# Designing a minibinder for an Imm1 family immunity protein

The target is an Imm1 family immunity protein from Actinomyces israelii.

Target sequence: MEHIINVQDFYEDDLTLDNLDEFKKFIKRRFEEDSNRFIVSCGARWFPNVRVYVKGANAVAYYTSSDETTMYASVGAHGKGPDITFLDYSGNSIRSTIELPHESIISSELAEMCLIEFARTGRRLDTIAWLEL

Starting binder: SRTRVLVLTPEEARRFILRIELLYSYEFVNAEDPVSLDELRRLIRNSDVDYVVIFVSDDGYLTVRVGGRTYVYRLYR

The predicted pose of the binder on its target:
């Protein structure tokens, strides 16, 4: 793959990858609570990007467009329910959390597909529904 | 500086605040008991107000009014 991607997770804050197989391995990384948070962008640009929170089998994906302000959230098969807490930190700073809408929960497999599709095309995965925030 | 004023339902306000939370780093402005954006979304969810008023200035201030209380944040990219 000649396309260069920048990736972040809990512990990598500026990793550049140019190989899809290495990217697929990277997005399997899990840490505390079987969780991680990925941010993926193309080359030197911060937008568009995909942000994924994963905890075990549950995940949420967000796409931010190249206009830097329009954002879409994944829409899962679940109805309404209480927000789900995910870990949300970078580096070795104080741990933090984020509470995300239950209706945005998708499987971790679908979230990985969102990351892979973005790495390939710069676009949202089109086999799930998205809600503009 | 210019200030955009949004009058939103609680659901609309929570979505707007979540988008801000995901797009920006933030600091509390003059808060003795700071309320995180997560906590603010929870406050709004548990409120019975009809509307939430949000002020967004182009110099990076976010002001949210809920049920007579005001919350102010400084946003960064």
């Amino acid at each position: 793959m000649e396309h260069i991607i920048n990736v972040q997770d809990f512990y990598e804050d500026d990793l550049t990858l140019d190989n899809l197989d290495e990217f697929k391995k990277f997005i399997k990384r899990r840490f505390e609570e079987d969780s991680n948070r990925f941010i993926v962008s193309c080359g030197a640009r911060w937008f568009p990007n995909v942000r994924v929170y994963v905890k075990g089998a549950n995940a949420v994906a967000y796409y931010t467009s190249s206009d830097e302000t329009t954002m879409y959230a994944s829409v899962g098969a679940h109805g309404k329910g209480p927000d789900i807490t995910f870990l949300d930190y970078s580096g070795n700073s104080i741990r933090s959390t984020i509470e995300l809408p239950h209706e945005s929960i998708i499987s971790s497999e679908l979230a990985e597909m969102c990351l892979i599709e973005f790495a390939r095309t710069g676009r949202r995965l089109d086999t799930i529904a998205w809600l503009e925030l | 500086s210019r200030t955009r004023v949004l009058v939103l339902t609680p659901e609309e306000a929570r979505r707007f605040i979540l988008r801000i939370e995901l797009l920006y780093s933030y600091e509390f402005v003059n808060a003795e008991d700071p309320v995180s954006l997560d906590e603010l979304r929870r406050l709004i969810r548990n409120s019975d107000v009809d509307y939430v008023v949000i002020f967004v200035s182009d110099d990076g201030y976010l002001t949210v009014r809920v049920g007579g209380r005001t919350y102010v944040y400084r946003l960064y990219r």

All structures and outcomes here are computed, and none has been checked by experiment.

## L23I/R45A

The binder's Leu23, in helix 1, rests on target Met71. Its Arg45, in helix 2, forms a salt bridge with target Asp83 and a hydrogen bond to the Gly81 backbone. Where does L23I/R45A land relative to the starting design?

Prediction: Below it. Ile23 still meets Met71, but Ala45 has no lasting contact. Losing the arginine's bonds is a plausible cause, though the isoleucine may contribute.

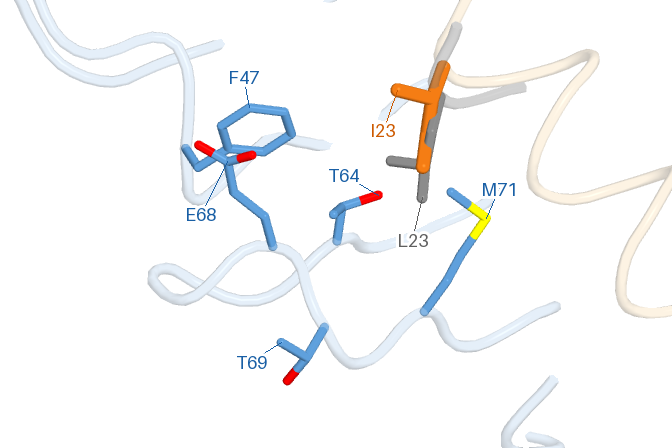
L23I near target Phe47 and Met71, with the old side chain gray, the new one orange and target residues blue. These views use one predicted model apiece and draw its polar contacts as dashes; a bond that most other predictions lack is treated as absent in the text.

## R19H/E21V

In helix 1, Arg19 lies against target Met71 and Leu133 and hydrogen-bonds to the Thr69 backbone, while Glu21 touches Ile98. True or false: R19H/E21V would favor modelled binding.

Prediction: False; it would strongly disfavor it. His19 keeps the packing but loses the hydrogen bond, and Val21 leaves Ile98, its backbone bonding to target Arg51. Binder Leu18 and Leu22 also lose some packing, suggesting that the helix shifts. Neither change can be blamed alone.

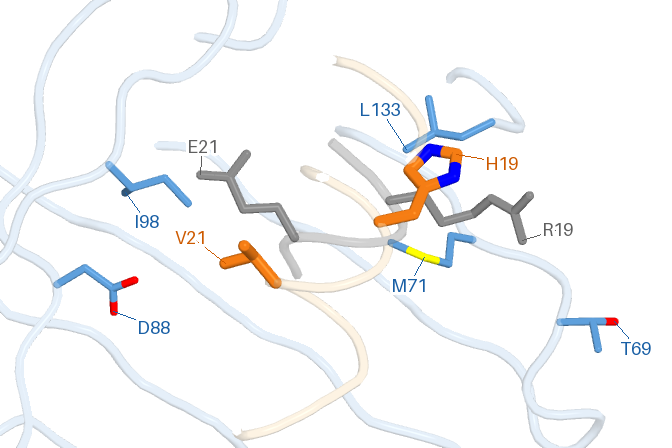
R19H/E21V near target Thr69, Met71, Ile98 and Leu133.

## L22F/R77F

Leu22, in helix 1, nestles among target Tyr53, Tyr62 and Met71, its backbone bonded to Arg51. The binder's terminal Arg77 touches target Phe47 and pairs with Glu68. Consider L22F/R77F: does it raise, lower or preserve predicted binding?

Prediction: Lowers it sharply. The mutant has no reliable placement on the target. A ring may crowd the Leu22 pocket, but the Arg77 charge disappears too, so the cause is uncertain.

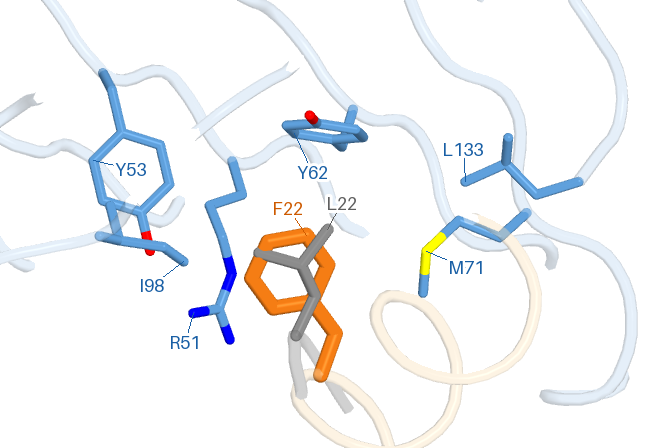
L22F near target Arg51, Tyr53, Tyr62 and Met71.

## L23Q

Glutamine replaces the leucine resting on target Met71. Is L23Q predicted to be the better binder?

Prediction: No, far worse. Gln23 still reaches Met71, but a polar amide probably pays to shed water there without gaining a hydrogen-bond partner.

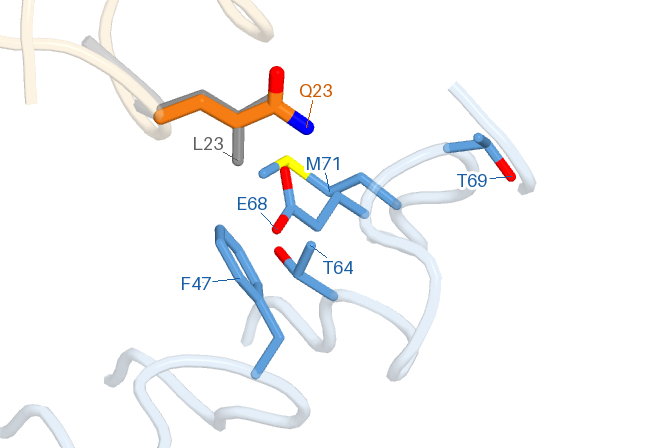
L23Q near target Phe47, Thr64 and Met71.

## E21Q

Glu21, which leans on target Ile98, becomes its neutral amide. In which direction does E21Q shift the expected affinity?

Prediction: Upward, and this mutant becomes the working design. Gln21 only grazes Ile98, while binder Leu23 gains target Phe47 and Arg77 loses its hydrogen bond to the Glu68 backbone. Removing a negative charge beside a hydrophobic residue, on a generally acidic target, may explain the gain.

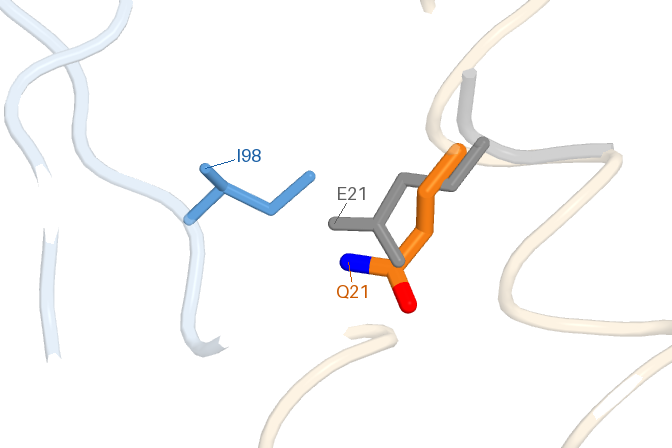
E21Q beside target Ile98.

## L22D

Aspartate replaces the leucine held by target Tyr53, Tyr62 and Met71. Where does L22D land relative to the working design?

Prediction: Far below it. No dependable binding arrangement emerges. A short, charged side chain presumably neither fills this hydrophobic pocket nor tolerates burial in it.

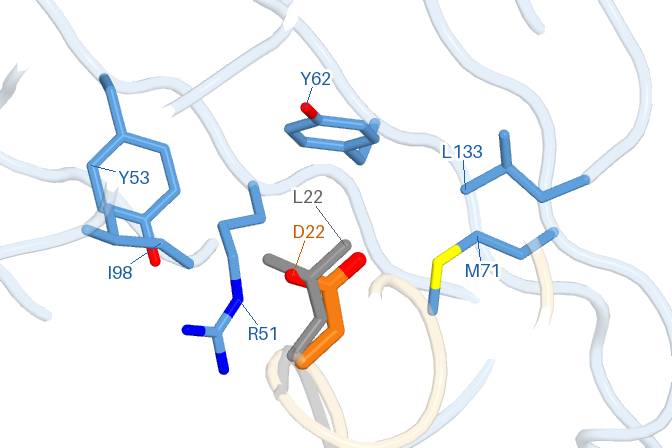
L22D, laid onto the earlier design's pose, near target Tyr53, Tyr62 and Met71.

## L18W/L22E

Leu18 sits against target Pro101, one helical turn from Leu22 in its tyrosine-lined pocket. True or false: L18W/L22E would favor modelled binding.

Prediction: False; it would disfavor it heavily. Again the binder cannot be placed with confidence. Burying glutamate could be enough, as the aspartate result suggests, so the effect of tryptophan remains unknown.

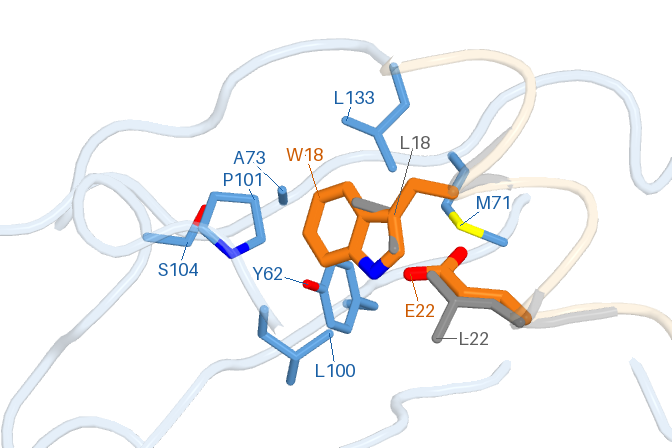
L18W/L22E, laid onto the earlier design's pose, near target Tyr62, Met71, Pro101 and Leu133.

## D38N/R41K

In helix 2, Asp38 touches target Ile98 and Glu99, bonding to the Glu99 backbone while sitting near its negative side chain. Arg41 bonds to that backbone too and pairs with target Asp83. Does D38N/R41K raise, lower or preserve predicted binding?

Prediction: Raises it, so both changes join E21Q in the working design. Asn38 keeps the old contacts and adds hydrogen bonds to the backbone and side chain of target Thr97. Lys41 holds the Glu99 backbone but gives up Asp83, and binder Gln21 settles against Ile98. Relieved repulsion and the new bonds are likely reasons, although neither change is tested alone.

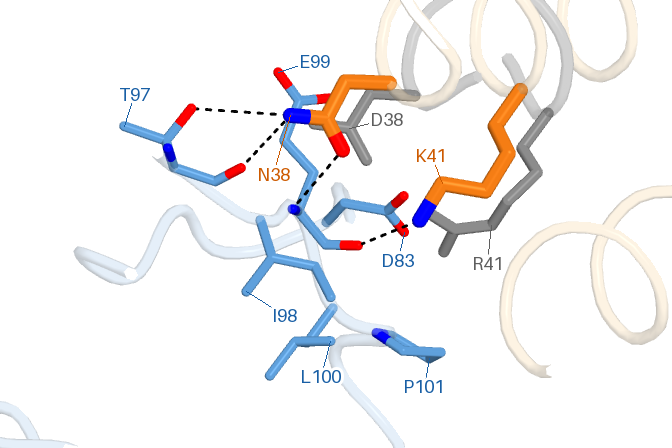
D38N/R41K near target Asp83, Thr97, Ile98 and Glu99.

## R19K/A31P

In the working design, Arg19 rests only on target Met71, and Ala31, in a binder loop, has no steady target contact. Is R19K/A31P predicted to be the better binder?

Prediction: No, comparable, and it is not kept. Lys19 touches Met71 and Leu133, and binder Arg15 also reaches Leu133, while Pro31 stays clear. Leu23 loses target Phe47 and Arg77 its salt bridge, so gains and losses may cancel.

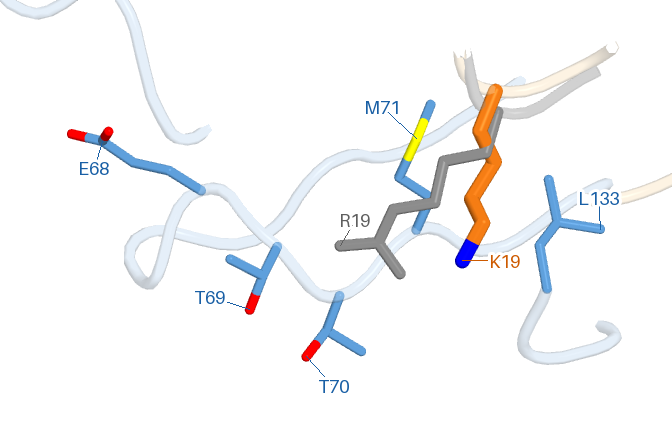
R19K near target Thr69, Met71 and Leu133.

## R19K/Y76T

Arg19, on target Met71, changes along with Tyr76, a strand 5 residue without lasting target contact. Which way does R19K/Y76T shift the expected affinity?

Prediction: Neither way, so the working design stands. Lys19 and Arg15 again reach target Leu133, and Thr76 makes no contact. Arg77 loses its bridge to Glu68, which seems dispensable here.

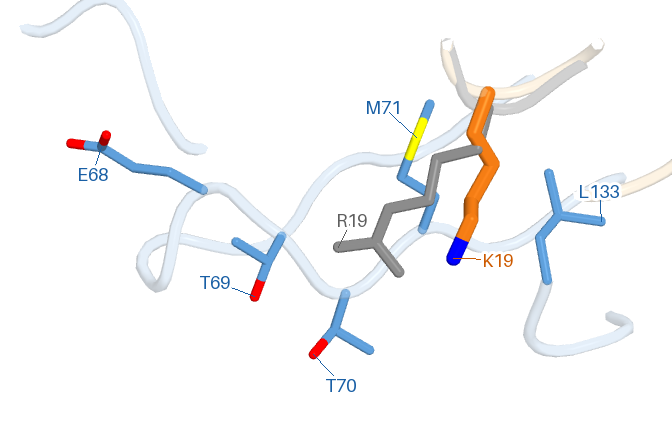
R19K beside target Glu68, Met71 and Leu133.

## Y26M

Tyr26, in the binder's strand 2, has no steady contact with the target. Where does Y26M land relative to the working design?

Prediction: Below it. Met26 makes no contact either, though Arg45 loses its bond to the target's Gly81 backbone. The ring may help support the binder's own fold.

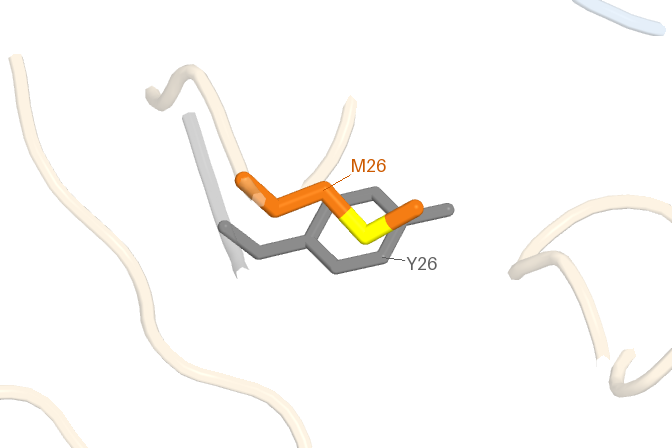
Y26M, with no target residue close enough to draw.

## R19K

Now the arginine resting on target Met71 changes by itself. True or false: R19K would favor modelled binding.

Prediction: False; binding would be essentially unaffected, and Arg19 stays. Lys19 keeps Met71 and adds Leu133. Both side chains offer a long hydrocarbon stem and a positive tip, which may make them interchangeable.

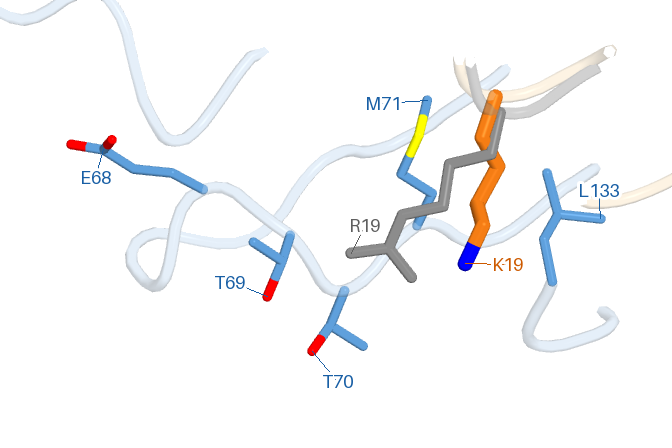
R19K near target Thr70, Met71 and Leu133.

## R4E/Y26M

Neither Arg4, in strand 1, nor Tyr26 steadily touches the target. Does R4E/Y26M raise, lower or preserve predicted binding?

Prediction: Lowers it. Neither new residue engages the target, although Arg15 gains Leu133. The contacts do not explain the drop, but Y26M alone brings a similar one, so R4E need not be responsible.

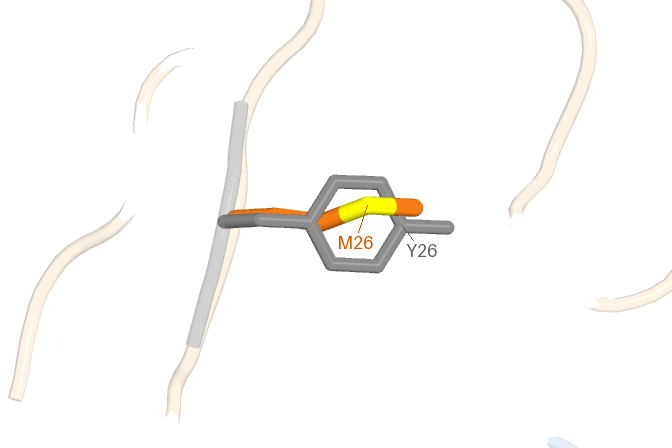
Y26M, with no target residue near enough to show.

## I20Y

Ile20 lies in helix 1 but makes no sustained target contact. Is I20Y predicted to be the better binder?

Prediction: No, worse. Tyr20 also stays off the target, and Leu22 even gains target Ile98. The contacts offer no explanation; perhaps the larger ring disturbs how the helix sits against the rest of the binder.

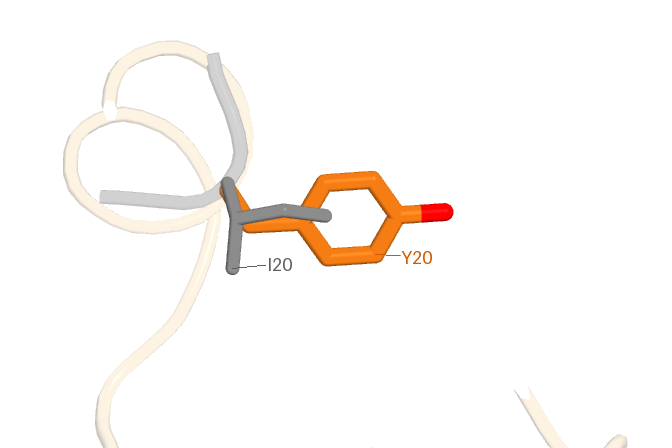
I20Y, with no target residue close enough to draw.

## E11K/R19K

In helix 1, Glu11 just brushes target Lys80, and Arg19 rests on Met71. Which way does E11K/R19K move the expected affinity?

Prediction: Neither way, and it is set aside. Lys11 has no steady contact, Lys19 and Arg15 reach target Leu133, and Leu18 loses Tyr62. Position 11 seems too peripheral for its charge to matter much.

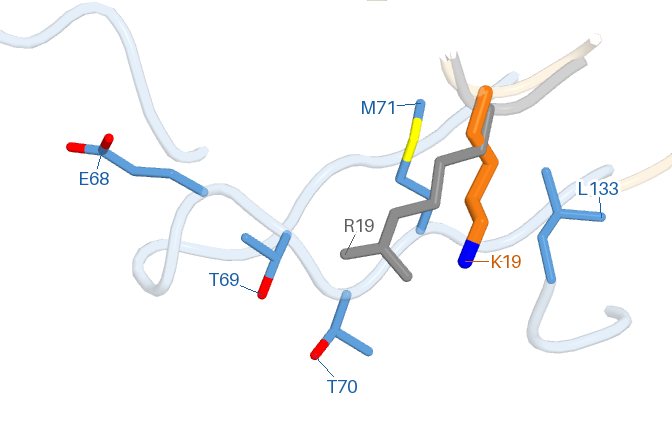
R19K beside target Thr69, Met71 and Leu133.

## V7I/R19K

Val7, in strand 1, has no lasting target contact, while Arg19 touches target Met71. Where does V7I/R19K land relative to the working design?

Prediction: On par, so it is not adopted. Ile7 stays clear of the target, Lys19 and Arg15 meet Leu133, and Arg77 loses its salt bridge. The binder apparently accommodates both conservative changes.

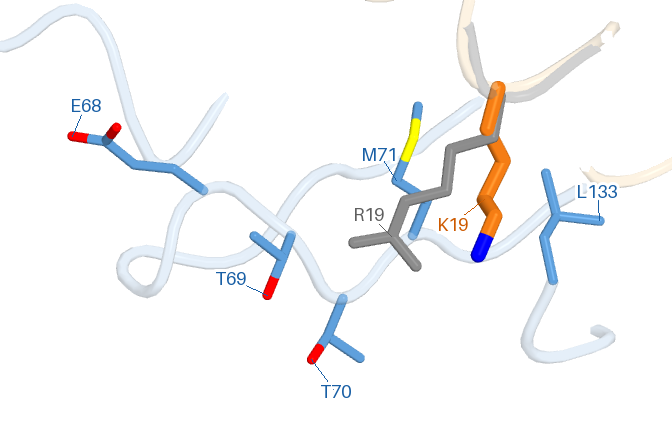
R19K near target Glu68, Met71 and Leu133.

## What the target wants

The best design carries E21Q/D38N/R41K. It is predicted to bind far better than the start, with a confidently modelled interface.

Final binder: SRTRVLVLTPEEARRFILRIQLLYSYEFVNAEDPVSLNELKRLIRNSDVDYVVIFVSDDGYLTVRVGGRTYVYRLYR

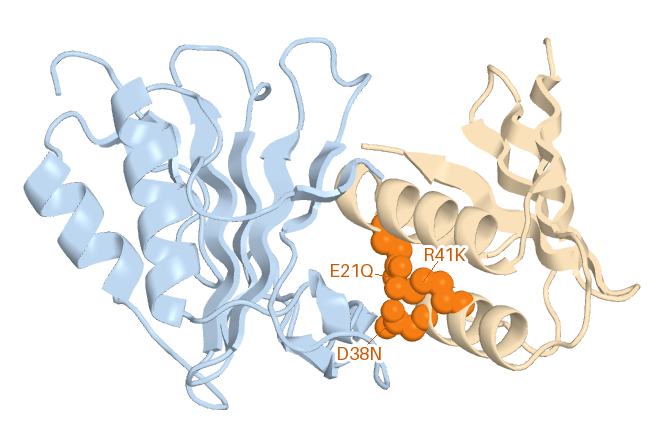
The final complex, with the target pale blue, the binder pale orange and the side chains that differ from the start as orange spheres.

The predictions favor a hydrophobic face on binder helix 1: Leu18 on target Tyr62 and Pro101, Leu22 among Tyr53, Tyr62 and Met71, and Leu23 on Phe47 and Met71. Beside these, position 19 takes arginine or lysine, and position 21 prefers glutamine to glutamate against target Ile98.

On helix 2 they favor neutral hydrogen bonding and positive charge. Asn38 and Lys41 bind the target backbone around Thr97 and Glu99, while Arg42 and Arg45 pair with Glu99 and Asp83.

They disfavor acid at binder position 22, a polar amide at 23 and, less certainly, a ring at 22 or a negative charge beside target Glu99. They also favor keeping Ile20 and Tyr26, which matter despite having no steady contact with the target.